The target is the heat shock protein HspQ from Candidatus Marinimicrobia.

Target sequence: MAYKFKIGHVVHHQRYDYFGVIFHADEVCRAEDRWYYRNRTQPTRQQPWYNVLVDGGSETYVAEENLEFDRTGKRIVHPMLNQMFLSYHDGRYFEMSLN

Starting nanobody, numbered sequentially along the chain: EVQLQASGGGLVQAGGSLRLSCAASGRTFSINTVAWFRQAPGKEREFVTAINWILNKTSYTDSVKGRFTISRDNAKNTVYLEMNSLKPEDTAVYYCATIVGGPPDFTTGEDDYDYWGQGTQVTVSS

Computed backbone of the complex, before any changes:
């Protein structure tokens, strides 16, 4: 399956209205069943799932169908952000400087 | 993995106040929810309150609304429970627990919590 988002993309969670940065992606949900059935909804495992640094701190694991590209240009505040990424450009953080 | 340490319990007169602390260590940036549960003698452990990092929201069981306040101090990786207008029926062992990497939903089921602190005793005398 093709990934909708790339590492460093700023995304918005449609249901919970929070912002974050993608830092890892799986082709299918790799969470254990116990974790998976804790979700209020059970999005299909058979889609990309992303690890997200949440604005303000914390992290989560989210099905692709629940995410959309950020349209606001919001900069993310997270203690791990500067450890994982060096720069930001047009809605995406990068592990290396663009120049 | 996250380790939790609850403290601040003690003996207090009815109508009095206490402040409980839940100090977190380890992978604290993974915490999504911190909750307080309590267990009175001869009763099952029950949900008291929770704070959710992602939703920036709090939840309280009805019997403590308006009397208890949950808050956090990110600089100290600590969650507080301010307990005011204490009643004898608040007497219990209080536990803090956390969900890491989980969904941003509130849950009152103790089986959903990943890590638990040691209990701290709160005793409210008449």
């Amino acid at each position: 399956m093709a990934y909708k988002f790339k590492i460093g993309h700023v995304v918005h969670h449609q249901r919970y209205d929070y912002f974050g940065v993608i830092f890892h992606a799986d082709e299918v949900c790799r969470a254990e069943d116990r974790w998976y059935y804790r979700n209020r909804t059970q999005p299909t495992r058979q889609q990309p799932w992303y690890n997200v640094l949440v604005d303000g701190g914390s992290e989560t694991y989210v099905a692709e169908e629940n995410l959309e590209f950020d349209r606001t240009g919001k900069r993310i505040v997270h203690p791990m952000l500067n450890q994982m990424f060096l720069s930001y450009h047009d809605g995406r953080y990068f592990e290396m400087s663009l120049n | 993995e996250v380790q939790l340490q609850a403290s601040g319990g003690g003996l207090v007169q009815a109508g009095g106040s206490l402040r409980l602390s839940c100090a977190a260590s380890g992978r604290t940036f993974s915490i999504n929810t911190v909750a307080w549960f309590r267990q009175a003698p001869g009763k099952e452990r029950e949900f008291v309150t929770a704070i959710n990092w992602i939703l920036n929201k709090t939840s309280y069981t009805d019997s403590v609304k308006g009397r208890f306040t949950i808050s956090r101090d990110n600089a100290k990786n600590t969650v507080y429970l301010e307990m005011n207008s204490l009643k004898p029926e608040d007497t219990a062992v209080y536990y803090c627990a956390t969900i890491v990497g989980g969904p941003p939903d509130f849950t009152t089921g103790e089986d959903d919590y990943d890590y638990w602190g040691q209990g701290t005793q709160v005793t409210v005398s008449s």

All structures and effects on binding described here were computed, not measured, and reflect how a structure prediction model judged each interface.

The first candidate combined I31L in the binder's CDR1 with G102I in its CDR3. Neither original residue had an identifiable partner, because the starting design could not be placed reliably on the target. The pair was predicted to impair binding. Placement remained uncertain, and the effects of the two substitutions could not be separated. The starting design remained the reference, the best design so far.

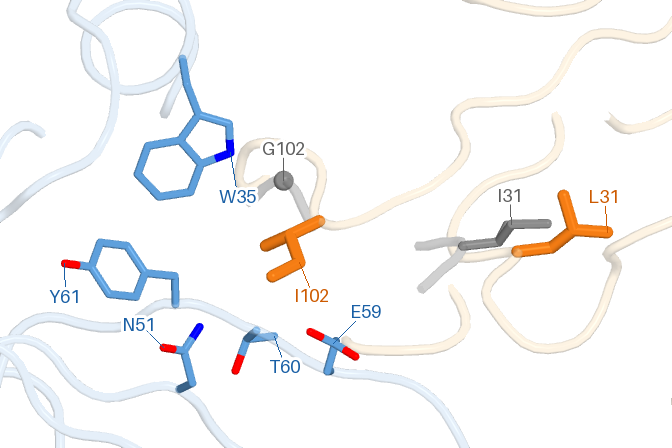
I31L and G102I near target Trp35, Glu59 and Tyr61, with old side chains in gray, new ones in orange and target residues in blue. The close-ups each come from a single predicted structure, whose polar contacts are dashed; the discussion ignores those that don't recur across predictions.

T108E put a negative charge in CDR3, replacing a threonine with no established contacts. Predicted binding was essentially unchanged. The glutamate gave no dependable pose either, and it was not kept.

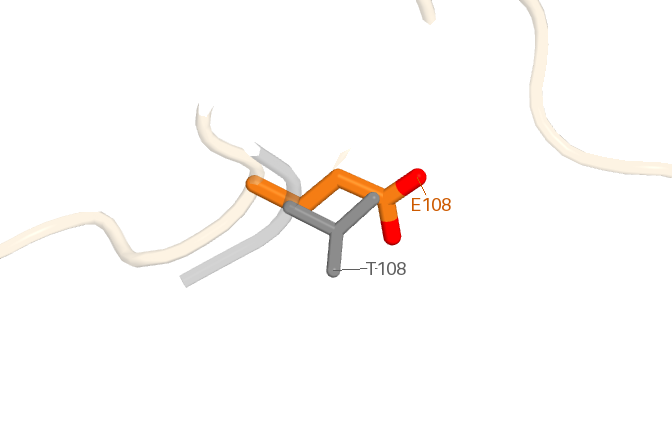
T108E, with no target residue close enough to draw.

Further along CDR3, D111Y exchanged an aspartate, also without a known partner, for an aromatic residue. This too was predicted to leave binding about the same. Trading charge for ring surface did not settle the pose, and the reference stood.

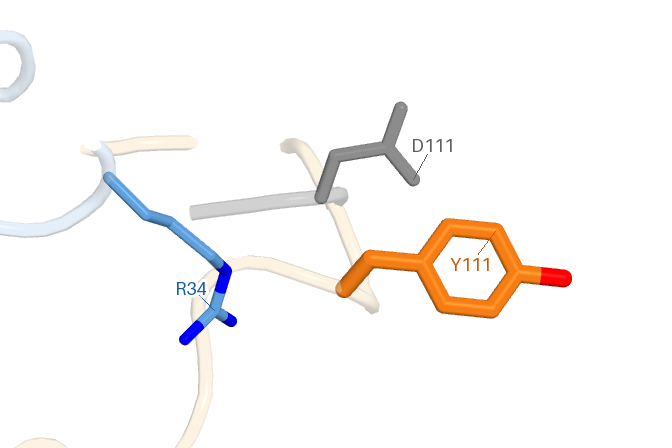
D111Y with target Arg34.

D112Y made the same exchange at the neighboring aspartate, whose contacts were equally undefined. Here the prediction was for impaired binding. The negative charge may have been more useful at this position, although there was no trustworthy pose to show it.

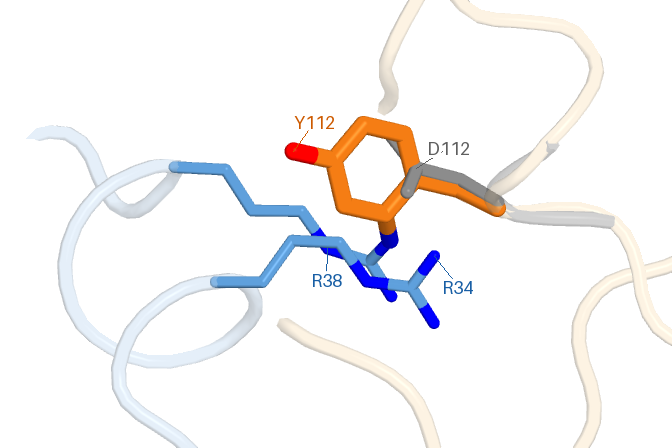
D112Y with target Arg34 and Arg38, the old binder laid onto the new pose.

In CDR1, I31T replaced the still unplaced isoleucine with a smaller, more polar residue. The substitution was predicted to impair binding. Both side chains branch at the beta carbon, so branching alone was apparently not enough, but no contacts could be assigned to explain the loss.

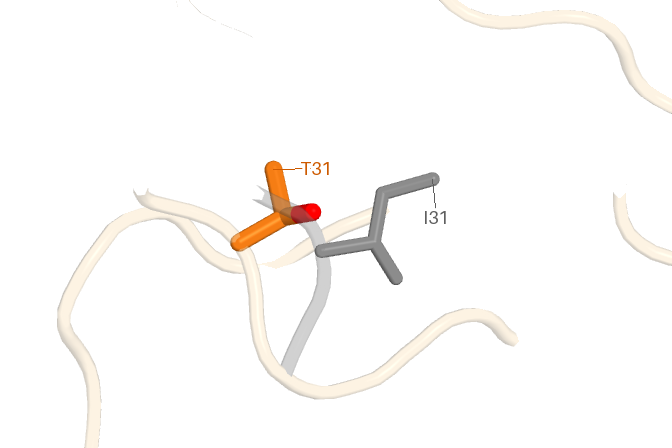
I31T, with no target residue within drawing distance.

S30R introduced a long, positive side chain into CDR1, where the serine had no assignable contacts. No appreciable change in binding was predicted. Arg30 did lie against target Glu59, in a strand, and formed a salt bridge with it. A plausible charge pair thus did not guarantee a better interface, and the serine stayed.

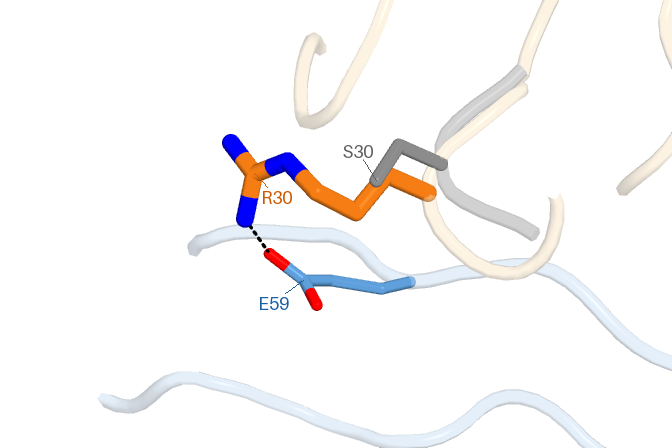
S30R with target Glu59.

Next door, F29L removed the aromatic ring from a CDR1 residue whose partners were unresolved. Binding was predicted to be impaired, and the pose stayed uncertain. Leucine is still hydrophobic, so the position may have needed more size or a flat ring.

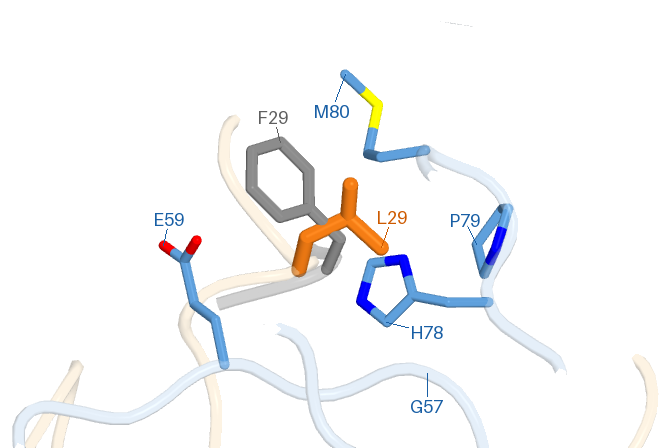
F29L with target Gly57, Glu59, His78, Pro79 and Met80.

R27G stripped the side chain from a CDR1 arginine that likewise had no defined contacts. The candidate was predicted to impair binding. Glycine both removes the charge and loosens the backbone, and without a reliable pose either could have been responsible.

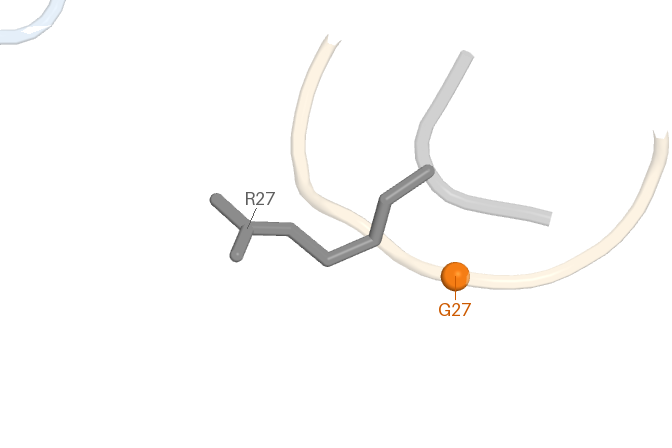
R27G with the old binder laid onto the new pose and no target residue near enough to draw.

G101I gave a branched hydrophobic side chain to a CDR3 glycine with no established partner. It was predicted to improve binding greatly. The binder now took a well-defined position, with Ile101 resting on the target strand at Glu59, Thr60 and Tyr61 and making a backbone hydrogen bond to target Trp35 in a helix. Isoleucine probably supplied packing surface that glycine lacked, and it may also have stiffened the loop. This candidate became the reference.

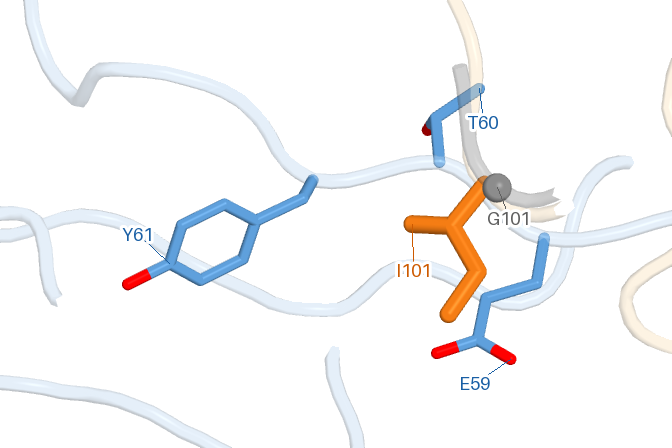
G101I with target Glu59, Thr60 and Tyr61.

F29W enlarged the ring at binder position 29. In the new reference, Phe29 lay against target Leu53, Glu59, His78 and Met80, and its backbone hydrogen bonded to the backbones of Ser58 and Glu59. The prediction was for improved binding. Trp29 kept those packing partners and the bond to Ser58, while also reaching target Phe23 and Met84. Its backbone bond to Glu59 disappeared, as did a hydrogen bond from binder Asn32 to that residue's backbone. Fuller coverage of a largely hydrophobic patch seemed to outweigh these losses, consistent with the poorer showing of leucine. Trp29 joined Ile101 in the reference.

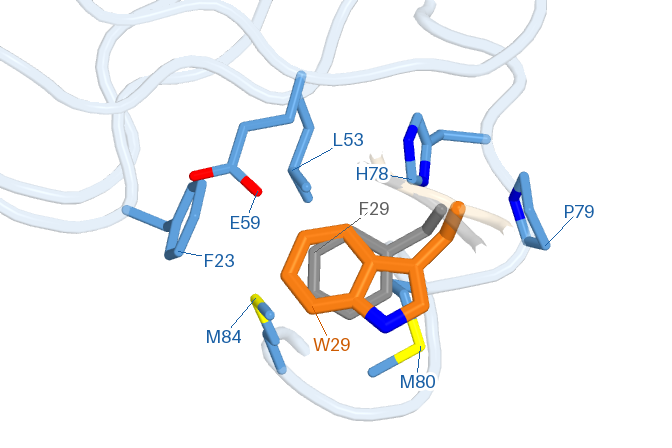
F29W with target Phe23, Leu53, Glu59, His78, Pro79, Met80 and Met84.

R27F placed an aromatic ring where the CDR1 arginine now formed a salt bridge with target Glu59. It was predicted to impair binding severely. Phe27 found no lasting partner, binder Ser30 lost its hydrogen bond and packing with Glu59, and Trp29 drew away from target Phe23. New contacts from binder Pro103 to target Trp35 and Arg38 did not compensate. Since glycine had also fared poorly here, the arginine's charge probably helped hold CDR1 in place.

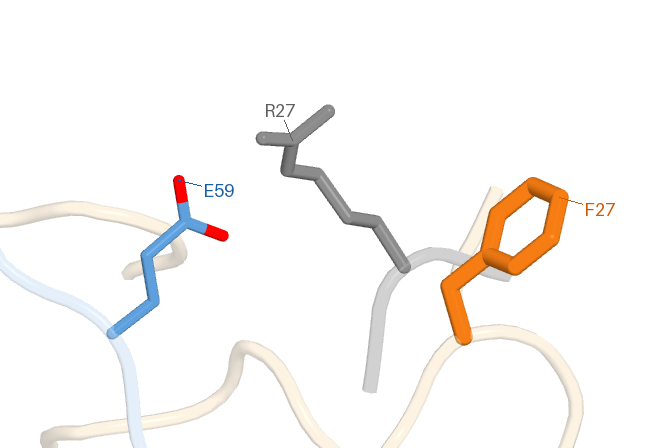
R27F with target Glu59.

The next candidate paired N32L in CDR1 with I101N in CDR3. Asn32 only grazed target Ser58, whereas Ile101 packed along Glu59, Thr60 and Tyr61 and bonded through its backbone to Trp35. Together the substitutions were predicted to impair binding sharply, and the defined pose was lost. A polar residue at position 101 was the natural suspect, given the earlier gain from isoleucine, but neither substitution was tested alone.

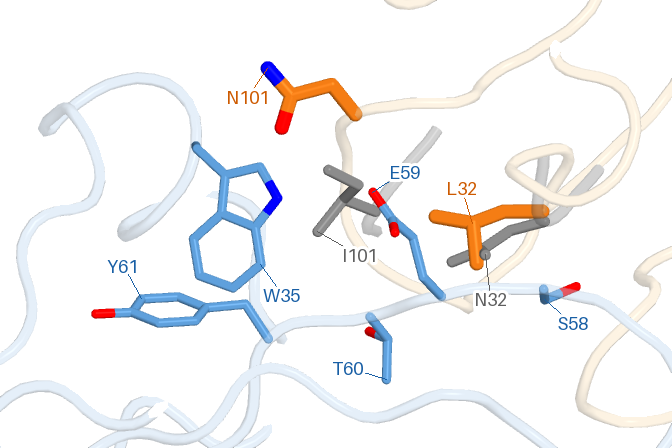
N32L and I101N with target Trp35, Ser58, Glu59, Thr60 and Tyr61.

D105N neutralized a CDR3 aspartate that sat against target Tyr16 and Arg40, both in loops, with a hydrogen bond to the former and a salt bridge to the latter. Impaired binding was predicted. Asn105 gave up those contacts and instead hydrogen bonded to the backbone of target Arg38, while binder Pro103 came to rest on Trp35. In this setting, the new contacts were apparently a poor trade for the charge pair. The reference kept Asp105.

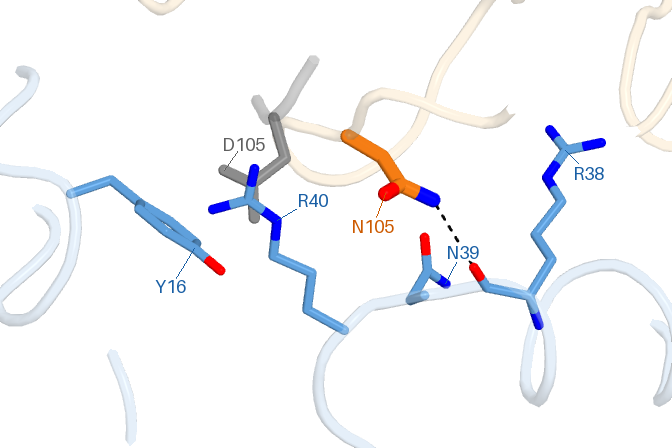
D105N with target Tyr16, Arg38, Asn39 and Arg40.

D105S replaced the same aspartate, the partner of target Tyr16 and Arg40, with a shorter neutral residue. This was predicted to impair binding greatly, and the binder could no longer be placed with confidence. Serine lacks both the charge and the reach of aspartate, which may explain why it fared worse than asparagine.

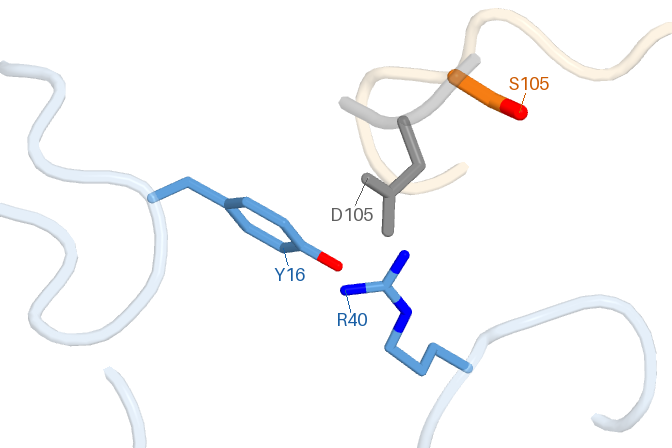
D105S with target Tyr16 and Arg40, the variant laid onto the earlier design's pose.

In CDR2, W53R changed a tryptophan that only brushed target Gly57 and Ser58. Predicted binding hardly moved. Arg53 sat more fully against those residues, while binder Ser30 stopped packing against Glu59. The position seemed to tolerate large side chains of quite different chemistry, and the reference retained tryptophan.

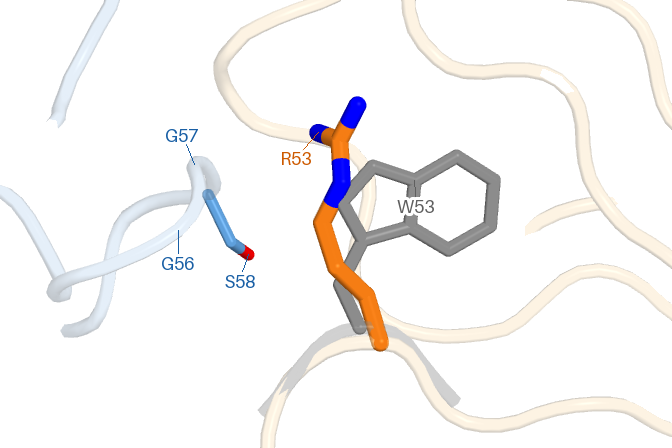
W53R with target Gly56, Gly57 and Ser58.

L55G removed a CDR2 side chain that made only glancing contact with target Tyr16. The substitution was predicted to impair binding heavily, and no reliable pose remained. So light a contact did not readily explain the effect. Glycine may have made the loop too flexible to hold its shape.

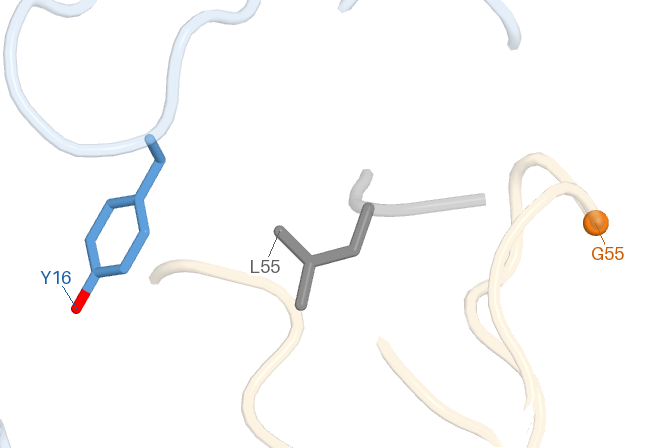
L55G with target Tyr16, the variant laid onto the earlier design's pose.

Another candidate combined N52E in CDR2 with D105N in CDR3. Asn52 had no persistent target contact, while Asp105 engaged target Tyr16 and Arg40. The combination was predicted to improve binding. Glu52 also found no steady partner, and Asn105 merely skimmed target Asn39. Elsewhere, binder Gly102 gained a backbone-to-backbone hydrogen bond with target Glu59, and Ile101 lost contact with Thr60.

Because D105N alone had been unfavorable against the same reference, Glu52 made the difference in the presence of Asn105. Its own contacts did not explain why, though an indirect shift in how the loops sat was possible. N52E was never tried alone, so both substitutions were carried into the new reference.

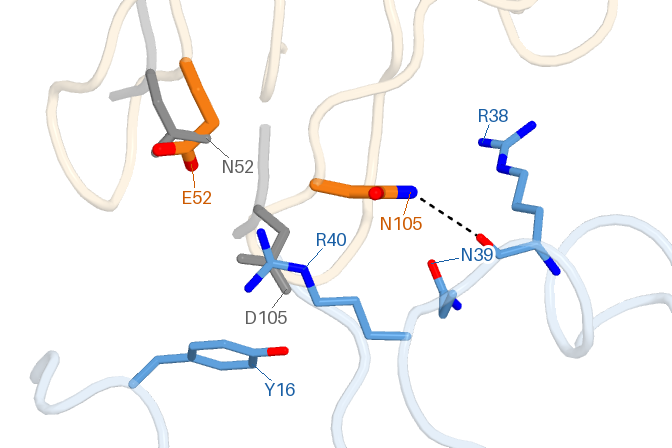
N52E and D105N with target Tyr16, Arg38, Asn39 and Arg40.

I31H put a polar ring in CDR1, at an isoleucine whose backbone hydrogen bonded to target Ser58. A large impairment of binding was predicted, and the pose became uncertain. Histidine could in principle make the same backbone bond, so the isoleucine side chain may have served to shape the loop. That reading also fitted the earlier results with threonine and, less directly, leucine.

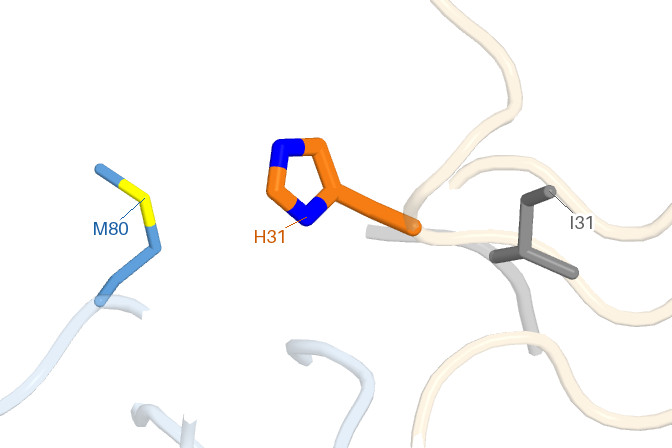
I31H with target Met80.

The best design overall carried F29W, N52E, G101I and D105N. It had a confidently modelled interface and was predicted to bind far better than the starting nanobody.

Final sequence: EVQLQASGGGLVQAGGSLRLSCAASGRTWSINTVAWFRQAPGKEREFVTAIEWILNKTSYTDSVKGRFTISRDNAKNTVYLEMNSLKPEDTAVYYCATIVIGPPNFTTGEDDYDYWGQGTQVTVSS

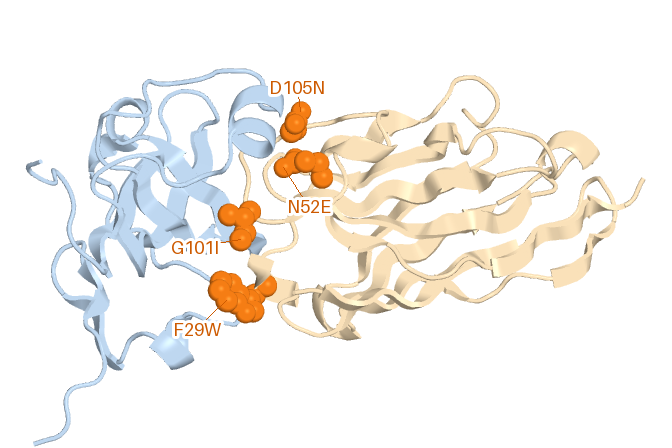
The final complex, with the target in pale blue, the binder in pale orange and the side chains that differ from the start as orange spheres.

Taken together, the predictions favored a binder built around the target strand at Ser58 and Glu59. Binder Trp29, Ile31 and Gly102 met it with backbone hydrogen bonds, while Arg27 supplied a salt bridge and Ser30 a hydrogen bond to Glu59. Position 101 favored a hydrophobic residue, with isoleucine packing against that strand. Position 29 favored a large aromatic ring to cover target Phe23, Leu53, His78 and Met80.

Around this core, binder Ile54, Leu55 and Pro104 offered nonpolar surface to target Tyr18, Val54 and Tyr16. Acidic CDR3 residues faced the target's basic helix, where Asp114 formed a salt bridge with Arg38, and Asp111 and Asp112 made backbone hydrogen bonds with Arg34 and Arg38, respectively. Position 105 favored aspartate unless asparagine came together with Glu52.

The predictions argued against removing the charge at binder position 27, shrinking the side chain at 29, or placing polar residues at 31. They also disfavored glycine at 55 or 101, serine at 105 and tyrosine at 112, and light contact with the target did not make a residue safe to replace.